User: The target is ribonuclease D from Micrococcales.

Target sequence: MATIVDGDLGVERADELRTGGIVAWDTETSGLDWVHDRLGTCQVRGLSSSIDVVQVADRTPRILSALLADDSVVKVMHHAPFDLRFMRRSWGTRAANVRCTKIASKLLRPTAPSRDHSLGALTRRYLGIDLDKGSVRTSDWSSSSLTPEQVTYAAGDVENLLELYDVLVAELETMNRRELFEECCAFLPAQVEVSMLGLDDAFAY

Starting nanobody, numbered sequentially like the target: QVQLVESGGGLVQPGRSLRLSCAASGYSISNFFMAWYRQAPGKQRELVASIQDNGRANYADSVKGRFTISRDNGKNTVYLQMNSLKPEDTAVYYCNVGTREYWGQGTQVTVSS

Structure prediction before any mutation:
Amino acid sequence: MATIVDGDLGVERADELRTGGIVAWDTETSGLDWVHDRLGTCQVRGLSSSIDVVQVADRTPRILSALLADDSVVKVMHHAPFDLRFMRRSWGTRAANVRCTKIASKLLRPTAPSRDHSLGALTRRYLGIDLDKGSVRTSDWSSSSLTPEQVTYAAGDVENLLELYDVLVAELETMNRRELFEECCAFLPAQVEVSMLGLDDAFAY
Amino acid sequence: QVQLVESGGGLVQPGRSLRLSCAASGYSISNFFMAWYRQAPGKQRELVASIQDNGRANYADSVKGRFTISRDNGKNTVYLQMNSLKPEDTAVYYCNVGTREYWGQGTQVTVSS
């Protein structure tokens, strides 16, 4: 069940998310360029099936930002550097305790082509679920009013993310790559700070 | 198949303690979050506590300082130590693998004088 929330989470909802200790996290933006494009929405789901679609737009959501920085709570994202750069630029927040399902997938299958690491591909491969990829994906996410189709699409990207993460972590453990995954994810906030300096990759030769 | 078996509930007086256990089979608890929920009659199931794979725990405000969640990965078991019990803690308690729909039968806790 998805709830549309204007501006920011409520305190009671944030406290519930903290109690669970892990949150699926995604954003919808006006485009792919974190320097020039804008955040529209931020979607969160904790251990319960409840999903919040928060219309953050040009505002700095204090409660969401505090949750993003809270190192007692794991935030699970697919393709974390994308969302993290947007939030760092828009909110000024340095994220803590982030896990990226795309990194997990790459460490499990390092020779697979890029398309096999998409959220849709992973959800299908590991959970047997097909995600909707319709025209809503490129719609206006910064509008003050979201269509039912936009809400369904935004909620869909976080709906199964924690279940996917659980399976990926179990696979990483089986392959003795869990620690490497944790180390790669621990670098994510630093990678974003490197981006803020204008550098694409500190390790590129 | 994943099975979760809760135990340790009972009838106790206010101010007393109980320790709940959740034994898991068909799934290794060592890799992911485990959580305790409770459901009082006529109310929705609510999250009480969670514990990360690394042992870090988080709690609902209503139980902070009174309840302690812990795990023994060697026994594939999660515990909930409940101290200073209050009548409002009366509920069926369930454990769960974080986000999954694996629910056991639960264990009844009744706090009454």
């Amino acid at each position: 069940m998805a709830t549309i929330v204007d501006g920011d989470l409520g305190v009671e909802r944030a406290d519930e998310l903290r109690t669970g200790g892990i949150v699926a996290w995604d954003t919808e933006t006006s485009g792919l360029d974190w320097v020039h494009d804008r955040l529209g929405t931020c979607q969160v789901r904790g251990l319960s099936s409840s999903i919040d679609v928060v219309q953050v737009a040009d505002r700095t959501p204090r409660i969401l930002s505090a949750l993003l920085a809270d190192d007692s709570v794991v935030k699970v994202m697919h393709h974390a550097p994308f969302d993290l750069r947007f939030m760092r630029r828009s909110w000024g927040t340095r994220a803590a305790n982030v896990r990226c399902t795309k990194i997990a997938s790459k460490l499990l299958r390092p020779t697979a082509p890029s398309r096999d690491h998409s959220l849709g591909a992973l959800t299908r491969r590991y959970l047997g679920i097909d995600l909707d990829k319709g025209s809503v994906r490129t719609s206006d996410w910064s509008s003050s009013s979201l269509t039912p189709e936009q809400v369904t699409y935004a909620a869909g990207d976080v709906e199964n993310l924690l279940e996917l993460y659980d399976v990926l972590v179990a696979e990483l453990e089986t392959m003795n790559r869990r620690e490497l995954f944790e180390e790669c994810c621990a670098f994510l906030p630093a990678q974003v700070e490197v981006s803020m300096l204008g550098l694409d990759d500190a390790f590129a030769y | 198949q994943v099975q979760l078996v809760e135990s340790g509930g009972g009838l106790v007086q206010p101010g007393r303690s109980l320790r709940l256990s959740c034994a898991a089979s068909g799934y290794s608890i060592s890799n992911f979050f485990m959580a305790w929920y409770r459901q009082a009659p006529g109310k929705q199931r609510e999250l009480v506590a969670s514990i990360q794979d690394n042992g870090r725990a988080n709690y609902a405000d209503s139980v902070k300082g009174r309840f302690t969640i812990s795990r023994d990965n060697g026994k594939n078991t999660v515990y909930l130590q409940m101290n200073s019990l209050k009548p409002e803690d009366t509920a069926v308690y369930y454990c769960n693998v974080g986000t999954r729909e694996y629910w056991g039968q639960g264990t009844q806790v009744t706090v009454s004088s």

Every structure and outcome here comes from computer prediction, and none has been measured.

What do N31A and Q52I do to the nanobody?

Reply: The modelled interaction gets weaker, so the starting design remains the baseline. In CDR1, A31 still rests against the target's E173 and adds a backbone hydrogen bond to R178. In CDR2, Q52 hydrogen-bonds to the backbone of the target's S72, whereas the nonpolar I52 only leans on G21. Losing that bond may be the cost, though the swaps can't be separated.

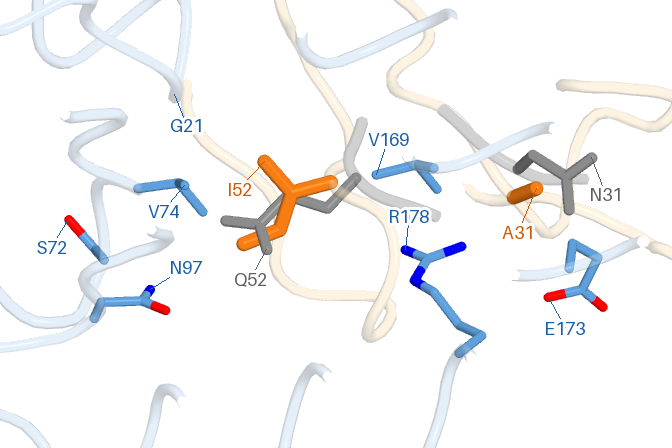
N31A and Q52I near the target's G21, S72, E173 and R178, with old side chains in gray, new ones in orange and target residues in blue. The close-ups each come from a single predicted structure, whose polar contacts are dashed; the text goes by what most predictions agree on, which may be fewer bonds.

User: What about N31Q with G98R?

Reply: This mutant weakens the modelled interaction. Q31 only grazes the target's A170 and E173, where N31 sat against E173. In CDR3, G98 just brushes the target's L47, while R98 presses on I22 and L47 and forms a salt bridge with D166. Those gains look favorable, so the contacts don't readily explain the result.

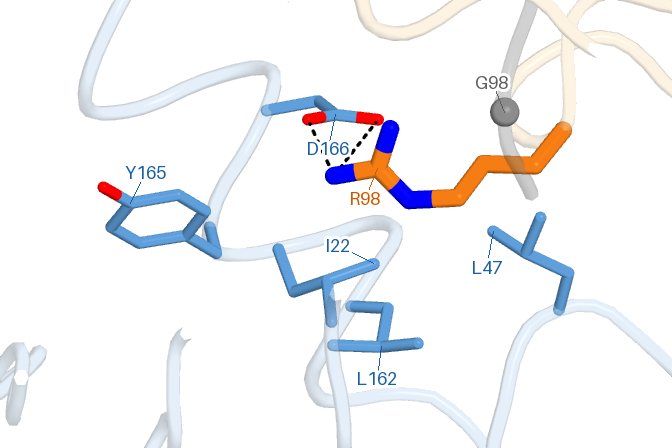
G98R beside the target's I22, L47 and D166.

User: And R56Y alone?

Reply: The modelled interaction gets stronger, and this mutant becomes the baseline. Y56, in CDR2, lies against the target's S72 as the arginine did, but gives up the hydrogen bond to D71's backbone. The binder's N31 and N58 also lose their contacts with E173 and R18. A flat ring may suit this loop, but the contacts don't account for the gain.

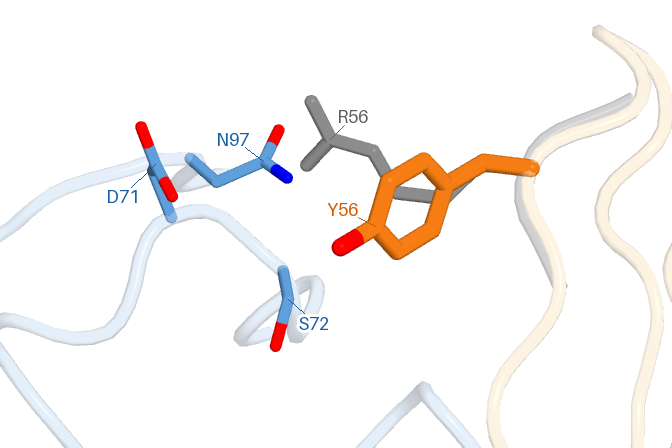
R56Y beside the target's D71 and S72.

User: What happens on adding F32K and T99L?

Reply: They strengthen the modelled interaction, and both join the baseline. In CDR3, T99 touched the target's L162, while L99 spans I22, L162 and D166, plausibly because a larger nonpolar side chain covers that partly hydrophobic patch better. In CDR1, F32 lay on the target's Y165 and D166, and K32 merely skims D166. The binder's Q52 also gains a hydrogen bond to G21's backbone, while F33 leaves G21 and V74. Neither swap can take sole credit.

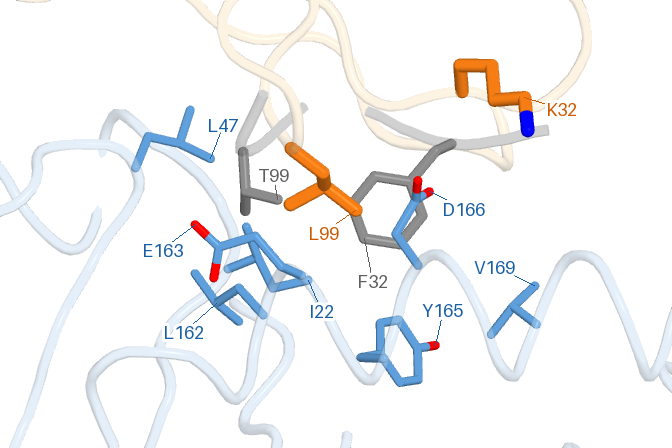
T99L and F32K with the target's I22, L162, Y165 and D166.

User: How does A35Y fare?

Reply: The modelled interaction comes out weaker. A35 hardly reaches the target's L47, and Y35 sits against both it and G20. However, the binder's S50 and Q52 lose their hydrogen bonds to the backbone of G20 and G21, and L99 slides off I22. The bulky ring probably wedges CDR2 away from this loop.

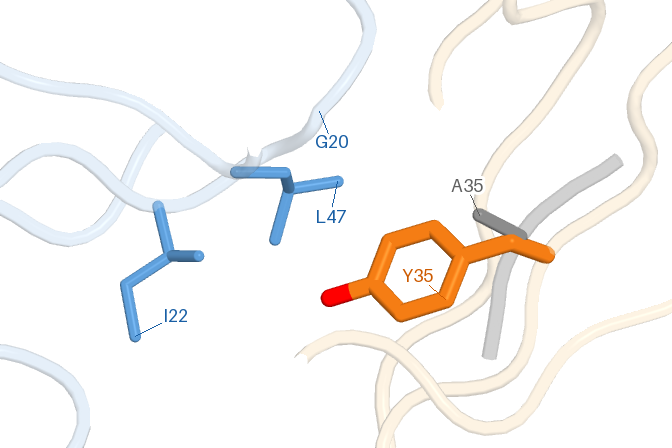
A35Y next to the target's G20, I22 and L47.

User: What about D53V and G98S together?

Reply: The modelled interaction becomes much weaker. No reliable bound arrangement emerges, so the new contacts are unknown. In the baseline, D53 of CDR2 forms a salt bridge with the target's R178, which valine cannot do. Serine also adds a side chain where G98 lies near the target's L47. Either could be responsible.

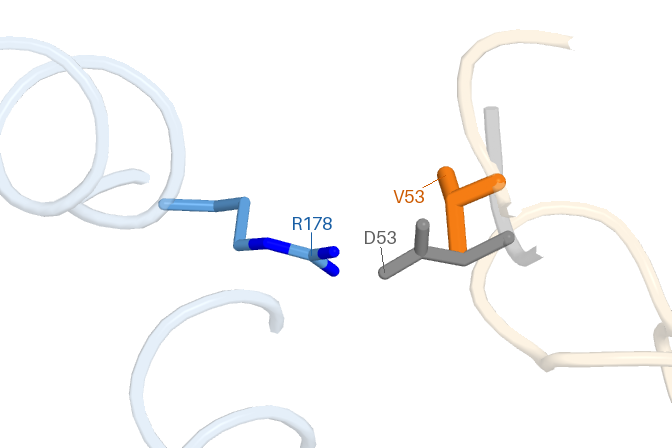
D53V beside the target's R178.

User: And F33Y with G98A?

Reply: This pair greatly weakens the modelled interaction. In CDR1, Y33 rests on the target's I22 just as F33 did, and A98 makes fuller contact with the target's L47 than glycine. But the binder's L99 moves from I22 to L47, and Q52 loses its hydrogen bonds to G21 and S72. The added hydroxyl, the added methyl or both may unseat the neighboring residues.

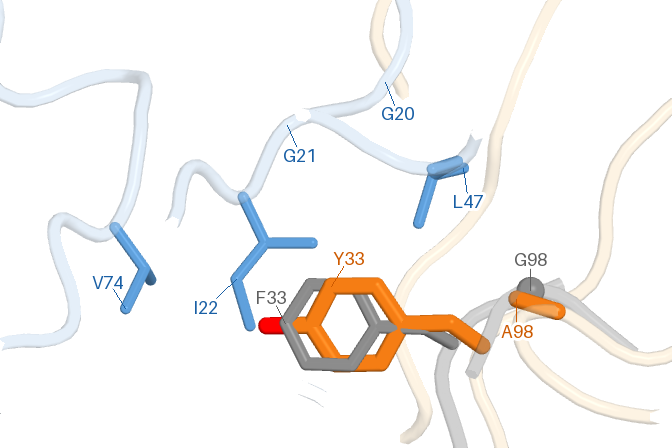
F33Y and G98A with the target's G21, I22 and L47.

User: What do D53W and N58D do?

Reply: The modelled interaction is far weaker, with no trustworthy placement of the binder. Tryptophan cannot keep D53's salt bridge to the target's R178. N58, also in CDR2, rests on the target's T19 and hydrogen-bonds to S72, including its backbone, and aspartate lacks the amide's ability to donate such bonds. Both losses could matter.

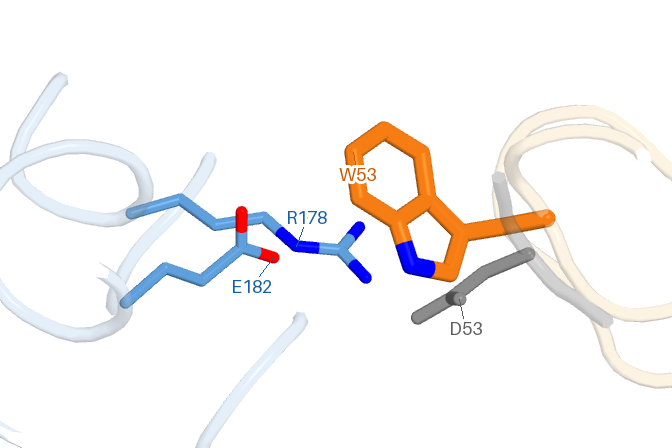
D53W near the target's R178 and E182, with the mutant laid onto the earlier design's pose.

User: What about F33G with Y56F?

Reply: They make the modelled interaction much weaker. F56 lies on the target's S72 as Y56 did, but G33 has no lasting contact to replace F33's with I22. The binder's L99 also leaves I22, Q52 loses its bond to S72, and R100 loses its salt bridge with D166. Removing the ring at 33 seems the likelier cause, though it isn't isolated.

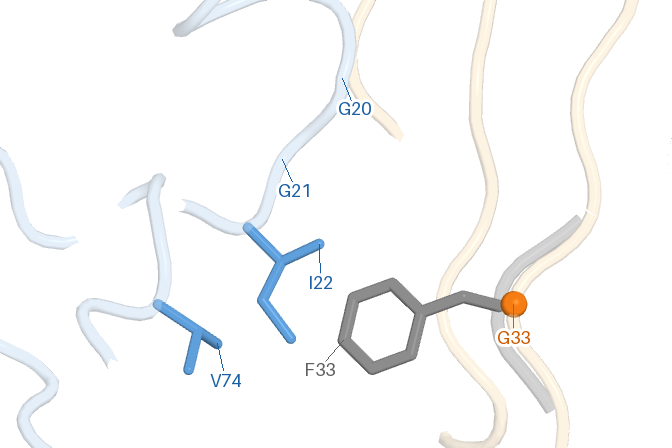
F33G near the target's G20, G21, I22 and V74.

User: How about S50T?

Reply: The modelled interaction weakens sharply. S50, in CDR2, nestles against the target's G20 and hydrogen-bonds to the backbone of both T19 and G20. T50 still touches G20 but bonds only to T19. Nearby, the binder's N58 loses a bond to S72, A60 loses its backbone bond to T19, and D61 comes off D15. The fit is apparently too close for an extra methyl group.

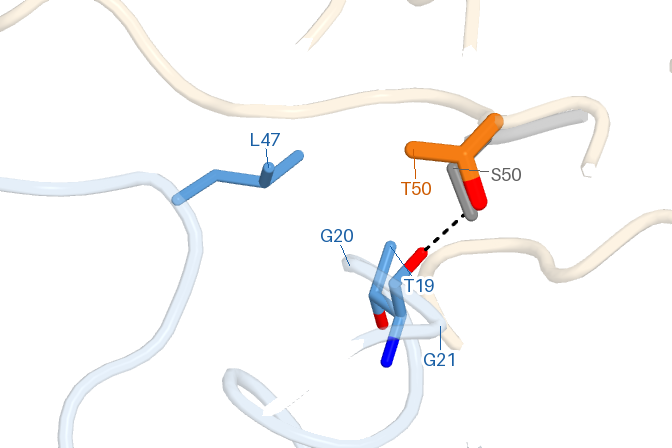
S50T against the target's T19, G20 and G21.

User: And Y56R with N58D?

Reply: The result is a much weaker modelled interaction. R56 keeps tyrosine's contact with the target's S72. D58 stays on T19 but lacks N58's hydrogen bonds to S72, and the binder's A60 and D61 lose their hold on T19 and D15. A new bond from the binder's Y27 to D166 doesn't compensate. The missing amide is a plausible cause, though position 56 changes too.

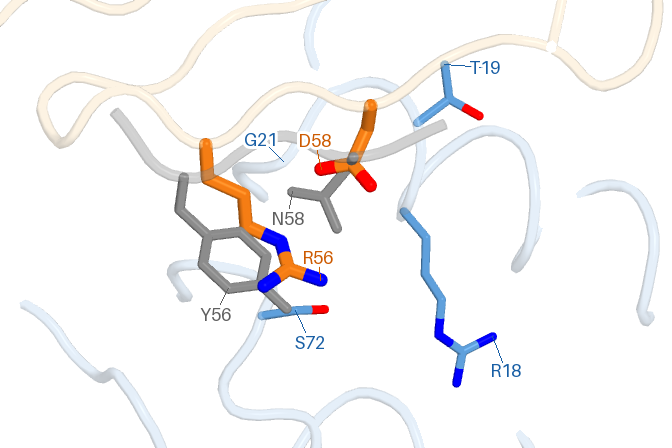
N58D and Y56R near the target's T19 and S72.

User: What do F33I and L99T do?

Reply: The modelled interaction is essentially unchanged, and the baseline stays. I33 takes over F33's contact with the target's I22. T99 gives up leucine's contacts with I22 and D166, but keeps L162, reaches the target's R45 and L47, and hydrogen-bonds to E163. Both positions seem to allow alternatives, although the two effects might be cancelling.

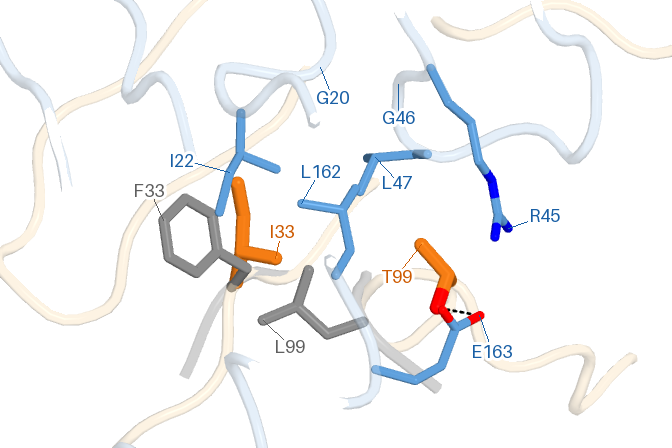
L99T and F33I with the target's I22, R45, L47, L162 and E163.

User: What about G98D alone?

Reply: It leaves the modelled interaction far weaker. Where glycine only brushed the target's L47, D98 presses against D166, bringing negative charges together. The binder's L99 shifts from I22 and D166 to L47, and Q52 loses its bond to G21. Repulsion probably contributes, but mutants with arginine, serine or alanine here also lose ground, hinting that any side chain is hard to accommodate.

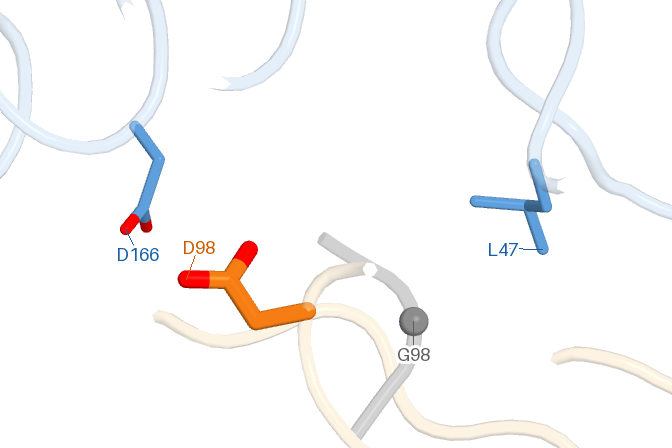
G98D beside the target's L47 and D166.

User: And N58S with R100N?

Reply: The modelled interaction again gets much weaker. S58 still touches the target's T19 but makes none of N58's hydrogen bonds to S72, perhaps because it is too short. In CDR3, R100's salt bridge with the target's D166 gives way to a hydrogen bond from N100 to L47's backbone. The binder's L99 also leaves I22. With both swaps removing polar contacts, the blame can't be divided.

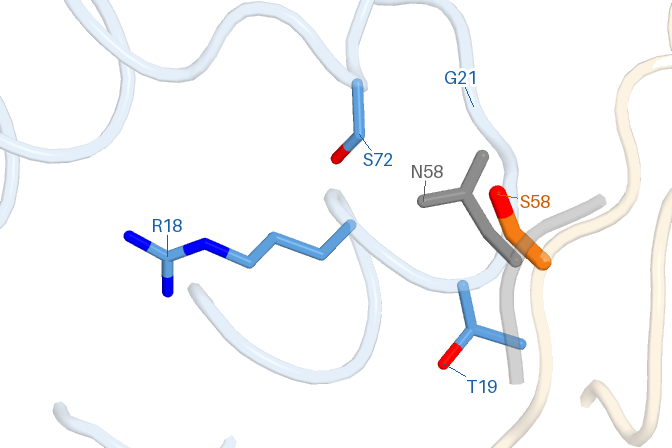
N58S near the target's R18, T19 and S72.

User: What happens with Y56R and A57G?

Reply: The modelled interaction gets stronger, making this mutant the baseline. R56 keeps the contact with the target's S72 and adds a salt bridge with D71, although the binder's N58 loses a hydrogen bond to S72. Neither alanine nor glycine at 57 touches the target steadily. The earlier designs with R56 lack this salt bridge, so glycine may let CDR2 flex to aim the arginine, but neither swap is tested alone on this baseline.

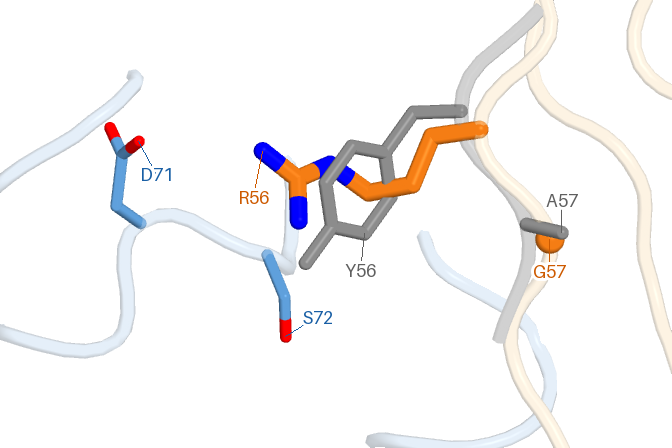
Y56R and A57G beside the target's D71 and S72.

User: What about S50Q with R100G?

Reply: The modelled interaction turns weaker, so the baseline holds. The binder settles in a different position, with Q50 touching the target's E163 and bonding to its backbone, where S50 had held T19 and G20. R100's salt bridges with the target's E163 and D166 are gone, leaving G100 with a backbone hydrogen bond to D166. Crowding at 50 or lost charge at 100 could drive the move.

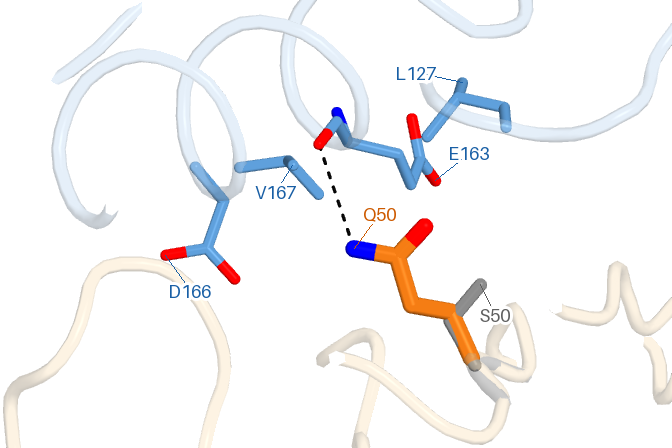
S50Q near the target's E163, D166 and V167, with the old binder laid onto the new pose.

User: Which design is best overall?

Reply: The one carrying F32K, A57G and T99L, with position 56 back to arginine. Its modelled interaction is much stronger than the starting design's, and its interface is predicted with confidence.

Its sequence: QVQLVESGGGLVQPGRSLRLSCAASGYSISNKFMAWYRQAPGKQRELVASIQDNGRGNYADSVKGRFTISRDNGKNTVYLQMNSLKPEDTAVYYCNVGLREYWGQGTQVTVSS

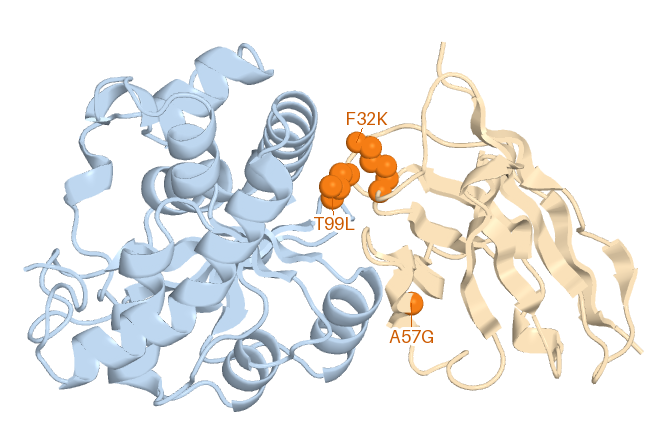
The final complex, with the target in pale blue, the binder in pale orange and side chains that differ from the start as orange spheres.

User: What does this target want from a binder?

Reply: The predictions favor a close, polar fit to the target's backbone at R18 to G21 and at S72. That calls for a small serine at binder position 50 and amides at 52 and 58, supported by backbone bonds from Y59 and A60 to the target's T19.

They also favor nonpolar cover for the target's I22 and L162, using phenylalanine at 33 and leucine at 99, although isoleucine and threonine together do about as well. Complementary charges complete the interface: the binder's D53 meets R178, R56 meets D71 with glycine at 57, and R100 meets E163 and D166.

The clearest things to avoid, each shown by a single swap, are a bulky ring at 35, an extra methyl at 50 and an acid at 98, where glycine looks safest. Stripping the side chain from 33 or replacing Q52, D53, N58 or R100 also looks unfavorable, though that evidence comes from paired swaps.